Biochemist: What surface does this nanobody cover on its target, a sporulation protein from Bacillaceae?

Structural biologist: A patch of strands and an adjoining loop, mixing hydrophobic side chains, glutamates and accessible backbone. All structures and binding effects here are computed predictions, not measurements.

Biochemist: The target sequence is MFKKCLHLLKIGSTNVDLVLDAYEYKSGELVTGYFEIKGGKLNQKIKRLECDLILKDTNTKKKQGIESATTILMTKTINSSEVTKIPFKYIIPTELQSTSKDFIYLFQTKIIFHDNLRDMDYDEIKICS

The starting nanobody is QVKLEESGGGLVQAGGSLRLSCAASERIILALRMAWFRQAPGAEREFVAVIRTIRGRTYYADSVKGRFTISRDNAKVTVYLQMNNLKREDTAVYFCAVSTDFNEDTGPSDFDYWGQGTQVTVSS

Numbering runs sequentially along each chain, without an antibody scheme. Which parts meet?

Structural biologist: The binder's CDR1 lies against target strand residues Leu55, Gln64 and Ile66, while CDR3 covers Gln64 through Glu67. CDR2 reaches Glu67, Ile91 and the loop residues Pro93 and Glu95. This design is our initial reference, and every replacement is in the binder.

Biochemist: Take Leu30→Tyr with Thr100→Phe. Leu30 rests against target Leu55 and Gln64, and both positions hydrogen-bond to Gln64 through their backbones.

Structural biologist: The candidate ranks about level, so the reference stays. Tyr30 keeps the Leu55 contact but not the packing against Gln64. Both hydrogen bonds survive, probably because they need no particular side chain.

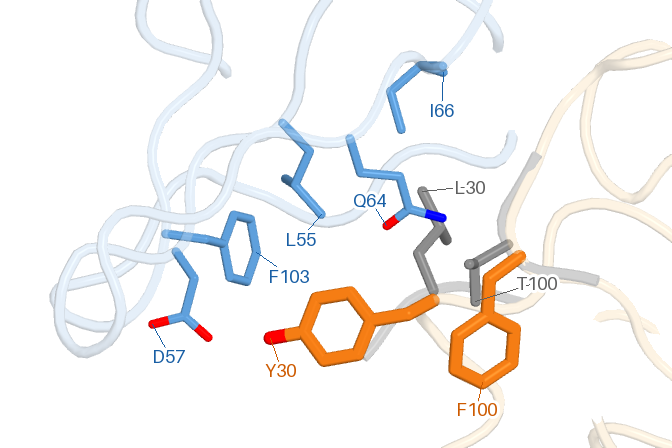
Leu30→Tyr and Thr100→Phe near target Leu55, Gln64 and Ile66, with old side chains gray, new ones orange and target residues blue. Only one of the repeated predictions is pictured each time, with dashes for its possible hydrogen bonds; only those that persist from model to model count as bonds in the text.

Biochemist: What about Leu32→Val, Thr53→Arg and Phe102→Asn? Leu32 touches target Gln64 and Ile66, Thr53 grazes Glu95, and Phe102 covers Gly65, Ile66 and Glu67.

Structural biologist: Predicted affinity falls, and the binder cannot be placed reliably. Shortening Leu32 may weaken its hydrophobic contact with Ile66, but the three effects are inseparable.

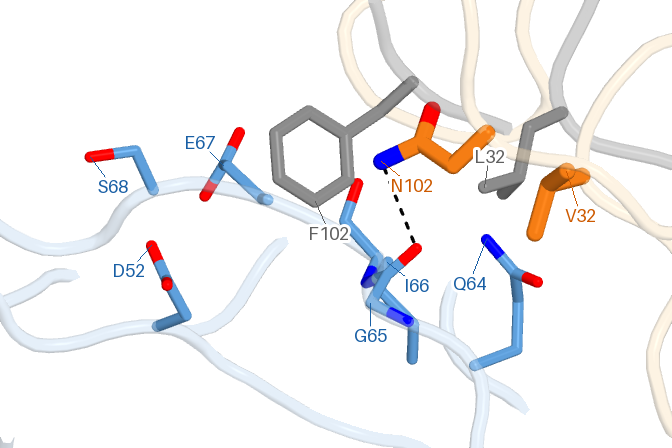
Phe102→Asn and Leu32→Val beside target Gln64 through Glu67.

Biochemist: And Arg55→Asn with Gly56→Ser? Arg55 forms a salt bridge with target Glu67, hydrogen-bonds to Ile91's backbone, leans on Pro93 and bonds through its own backbone to Glu95. Gly56 has no lasting contact.

Structural biologist: That is expected to hurt, and the binding geometry becomes uncertain. Short, neutral asparagine cannot make the salt bridge, though serine might also constrain the loop.

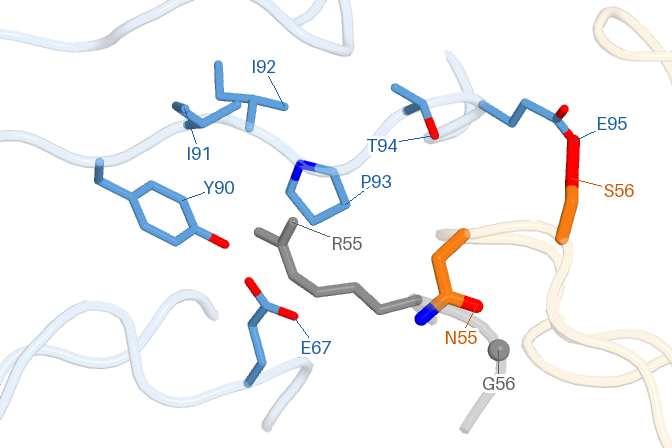
Arg55→Asn and Gly56→Ser near target Glu67, Ile91, Pro93 and Glu95.

Biochemist: How about Leu30→Ile and Thr100→Ser, at the positions whose backbones bond to target Gln64?

Structural biologist: Predicted affinity is essentially unchanged, and the reference stands. Both bonds persist. Ile30 touches target Leu55 but loses the Gln64 packing, while binder Ile54 picks up Ile66. These positions seem fairly accommodating.

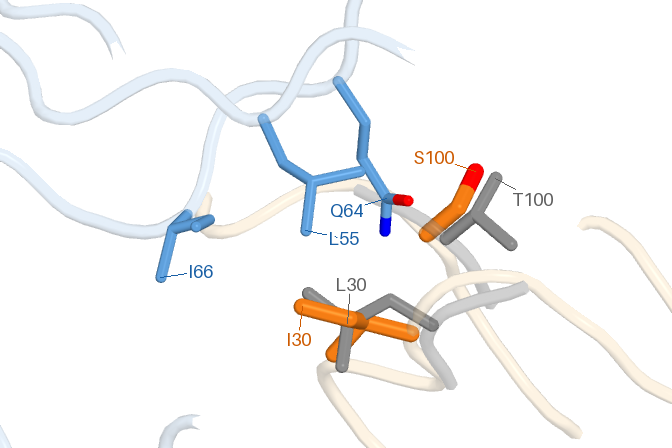
Leu30→Ile and Thr100→Ser beside target Leu55, Gln64 and Ile66.

Biochemist: Consider Ala31→Gly, Ile54→Val and Thr100→Arg. Ala31 has no regular partner, Ile54 sits against target Pro93, and Thr100 has its backbone bond to Gln64.

Structural biologist: This candidate ranks lower, without a dependable model of the complex. Valine may reach Pro93 less well, although a looser CDR1 or the added charge could also matter.

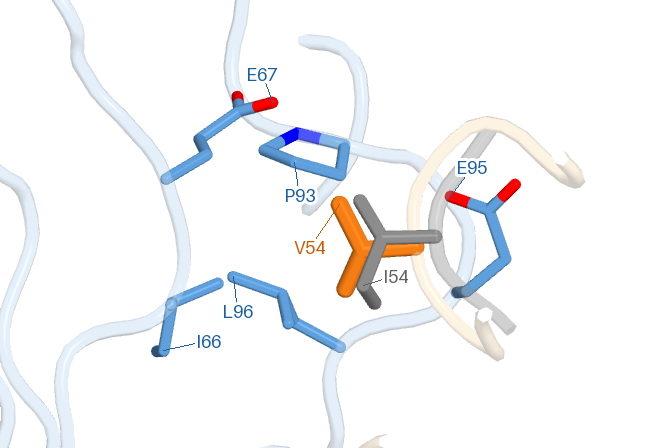
Ile54→Val near target Ile66, Pro93 and Leu96.

Biochemist: What of Thr100→Ile with Asp105→Tyr? Thr100 bonds to target Gln64, while Asp105 makes no consistent contact.

Structural biologist: The pair is computed to be favorable and becomes the reference. Ile100 keeps the backbone bond, and Tyr105 has no steady partner either. Binder Ile29 gains target Leu55, while Leu30 stops packing against Gln64. The loops may settle differently, but the contacts don't clearly explain the gain.

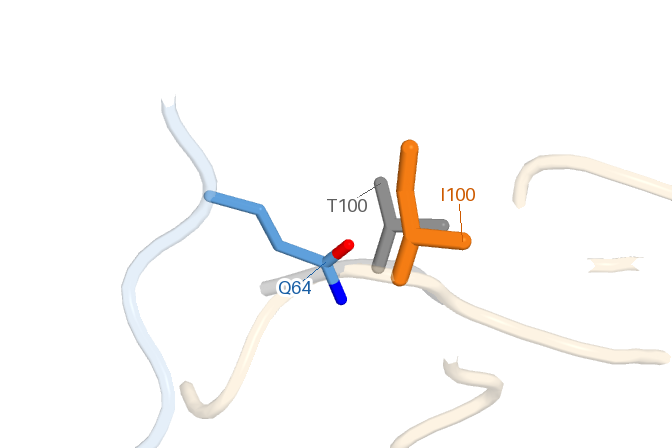
Thr100→Ile beside target Gln64.

Biochemist: From there, take Arg55→Thr and Phe102→Ile. Arg55 holds target Glu67, Ile91, Pro93 and Glu95, and Phe102 spans Gly65 through Ser68.

Structural biologist: Predicted affinity falls sharply, and no trustworthy arrangement emerges. Threonine lacks arginine's charge and reach, a plausible cause, though the aromatic ring goes too.

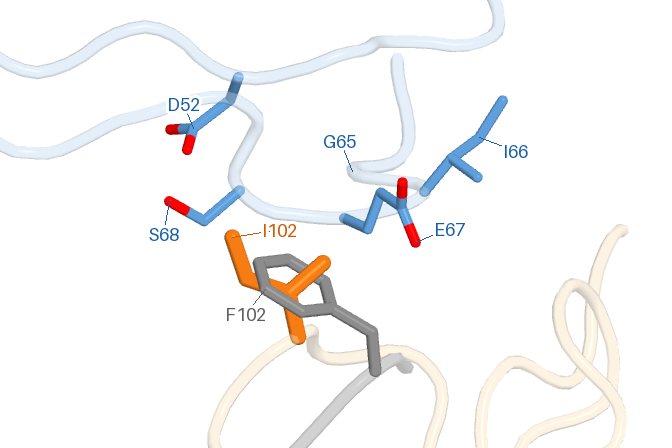
Phe102→Ile beside target Gly65 through Ser68.

Biochemist: And Arg27→Lys with Arg55→Lys? Arg27 has no stable contact, while Arg55 makes the bridge to target Glu67.

Structural biologist: It ranks far lower, with the binder's position unresolved. Both charges are preserved, so charge alone seems insufficient. Arginine's broad guanidinium group can probably serve Glu67 and Ile91's backbone together in a way lysine cannot, although Arg27 could matter indirectly.

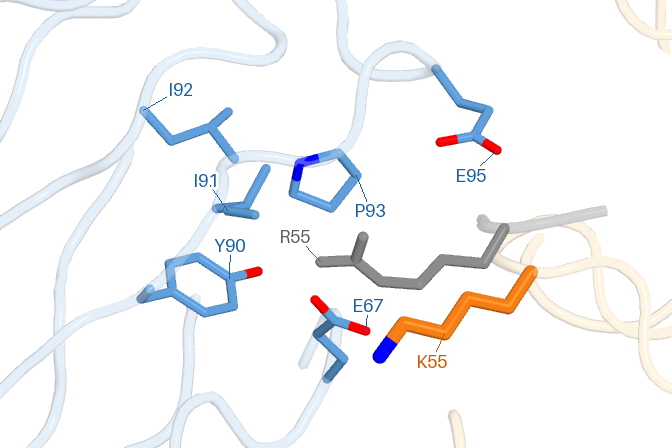
Arg55→Lys near target Glu67, Ile91 and Pro93.

Biochemist: What about Ile29→Phe, Ala31→Ile and Ser109→Glu? Ile29 lies against target Leu55 and Phe103, and the other two have no persistent contacts.

Structural biologist: Together they are expected to help, giving a new reference. Yet Phe29 only brushes target Gln64, and neither Ile31 nor Glu109 engages the target steadily. The contacts offer no explanation, and no single replacement can take the credit.

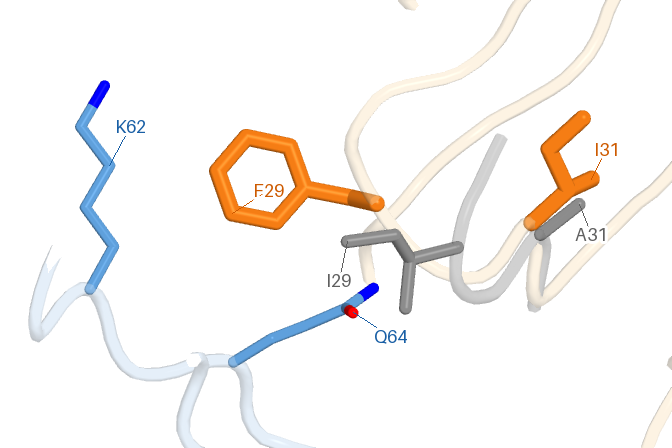
Ile29→Phe and Ala31→Ile near target Lys62 and Gln64, with the old binder superimposed on the new pose.

Biochemist: Take Thr53→Arg with Arg55→Met. Thr53 skims target Glu95, and Arg55 has its network around Glu67 and Ile91.

Structural biologist: This is computed to be strongly unfavorable, with no credible placement. Methionine has length but cannot supply those side-chain bonds, and a nearby arginine apparently doesn't compensate.

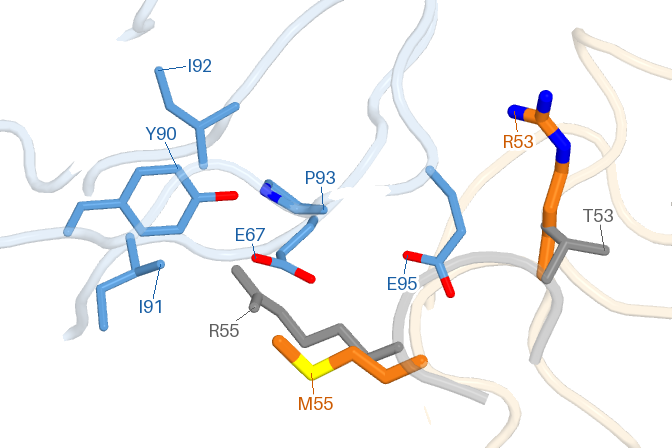
Arg55→Met and Thr53→Arg near target Glu67, Ile91 and Glu95.

Biochemist: How do Phe29→Leu, Leu32→Gly and Ile54→Ala fare? The old residues lightly touch target Gln64, rest on Ile66 and rest on Pro93, respectively.

Structural biologist: Predicted affinity falls steeply, and the complex is poorly defined. All three side chains shrink, likely removing hydrophobic surface that fits against Ile66 and Pro93.

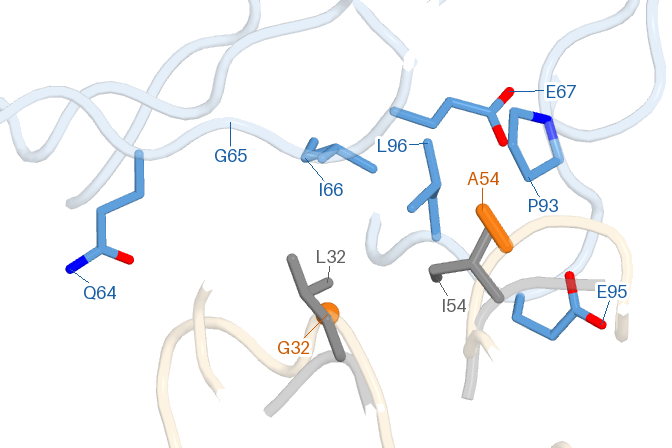
Ile54→Ala and Leu32→Gly near target Ile66 and Pro93.

Biochemist: And Phe29→Tyr, Leu32→Ile and Ile54→Gly, starting from those same contacts with target Gln64, Ile66 and Pro93?

Structural biologist: That candidate ranks much lower and cannot be positioned with confidence. Glycine leaves no side chain to cover Pro93, which may be the main cost, but isoleucine's different branching or tyrosine's hydroxyl could contribute.

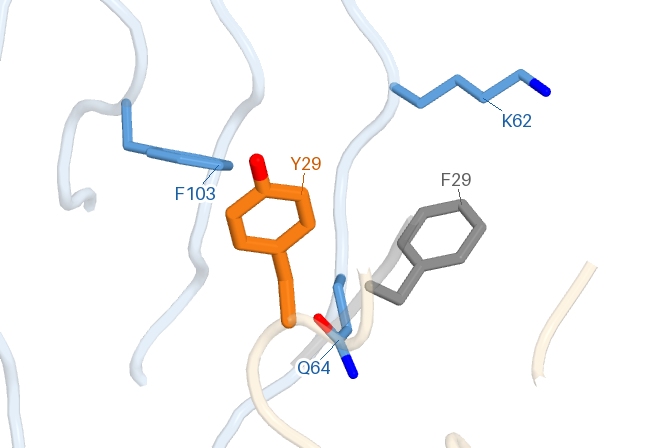
Phe29→Tyr near target Lys62, Gln64 and Phe103, with the variant superimposed on the earlier design's pose.

Biochemist: Consider Thr53→Lys with Phe102→Glu. Thr53 just reaches target Glu95, while Phe102 lies across Gly65 through Ser68.

Structural biologist: Predicted affinity rises, and this becomes the reference. Lys53 settles against target Glu95, whereas Glu102 only grazes Gly65 and Ile66. Binder Ile28 gains target Asp57 and Asp102, and Phe29 gains Lys63. Lysine may suit its acidic neighbor, though no salt bridge is predicted and arginine there appears only in lower-ranked combinations. Either replacement could be responsible, but the ring at 102 looks dispensable here.

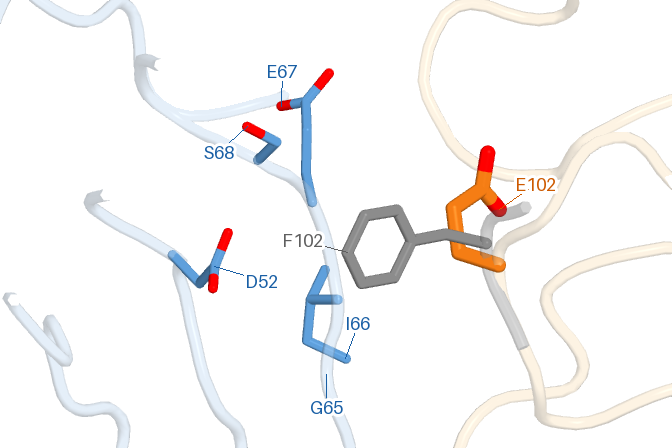
Phe102→Glu beside target Gly65 through Ser68.

Biochemist: What of Ile28→Asn, Leu30→Val and Leu32→Phe? Ile28 touches target Asp57 and Asp102. Leu30 contacts Leu55 and Ile66 and bonds to Gln64, while Leu32 meets Gln64 and Ile66.

Structural biologist: They are expected to hurt badly, leaving no reliable binding mode. Shrinking one leucine and enlarging the other may spoil the fit around Ile66, and the change at 28 may add to that.

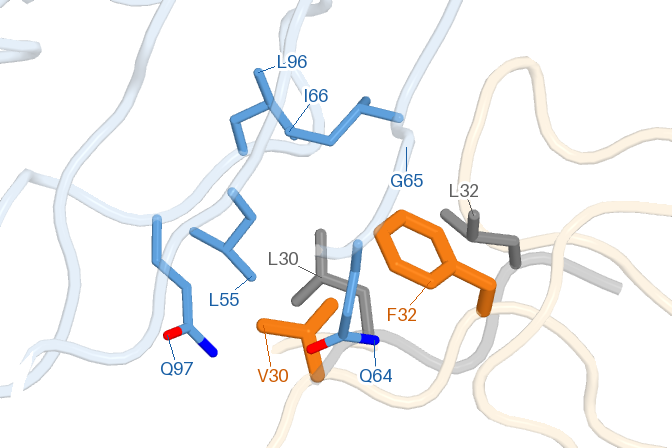
Leu30→Val and Leu32→Phe near target Leu55, Gln64 and Ile66.

Biochemist: And Phe29→Val, Leu30→Arg and Leu32→Lys? Phe29 now lies along target Leu55, Lys62, Lys63 and Gln64, and both leucines touch Ile66.

Structural biologist: The combination is computed to be very unfavorable, and its orientation is unclear. It probably suffers from putting positive charges against a hydrophobic patch near the target's lysines, while giving up the broad ring.

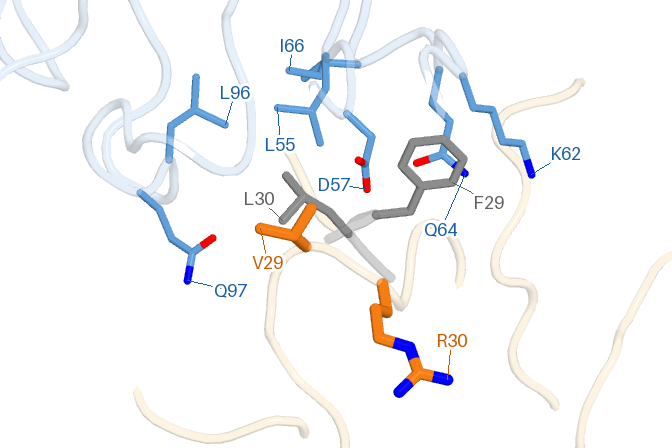
Leu30→Arg and Phe29→Val near target Leu55, Lys62, Gln64 and Ile66.

Biochemist: Take Leu30→Gln with Arg55→Phe. Leu30 rests on target Leu55 and Ile66, and Arg55 bonds to Glu67, Ile91 and Glu95.

Structural biologist: Predicted affinity falls a long way, with no convincing complex. Glutamine likely suits the hydrophobic patch poorly, and phenylalanine cannot form the salt bridge.

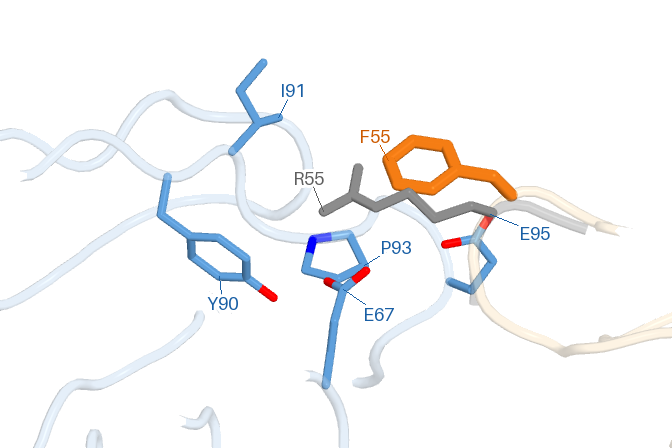
Arg55→Phe near target Glu67, Ile91 and Pro93, with the variant superimposed on the earlier design's pose.

Biochemist: Which design is best overall?

Structural biologist: The reference carrying Ile29→Phe, Ala31→Ile, Thr53→Lys, Thr100→Ile, Phe102→Glu, Asp105→Tyr and Ser109→Glu. It ranks far higher than the start and has a confidently predicted interface.

Its sequence is QVKLEESGGGLVQAGGSLRLSCAASERIFLILRMAWFRQAPGAEREFVAVIRKIRGRTYYADSVKGRFTISRDNAKVTVYLQMNNLKREDTAVYFCAVSIDENEYTGPEDFDYWGQGTQVTVSS

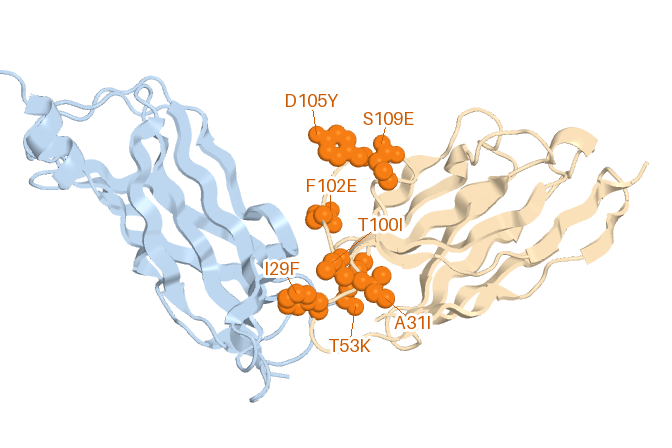
The whole final complex, with the target pale blue, the binder pale orange and side chains that differ from the start as orange spheres.

Biochemist: So what does this target want from a binder?

Structural biologist: The predictions favor arginine at binder position 55, linking target Glu67 with Ile91's backbone. Every candidate replacing it ranks lower, even with lysine, although each carries another change. Beside it, they favor Ile54 against target Ile66, Glu67 and Pro93, and accept Lys53 by Glu95.

In CDR1 they favor hydrophobic side chains: Ile28 by target Asp57 and Asp102, Phe29 along Leu55 and Lys62 through Gln64, Leu30 over Leu55 and Ile66, and Leu32 against Gln64 and Ile66. Binder positions 30 and 100 supply backbone bonds to Gln64 and tolerate several uncharged side chains, while 102 needn't be aromatic.

With the caution that these changes all come in combinations, the predictions argue against replacing Arg55 or Leu32, shrinking Ile54, and putting charged or small polar side chains against the target's Leu55 and Ile66 patch.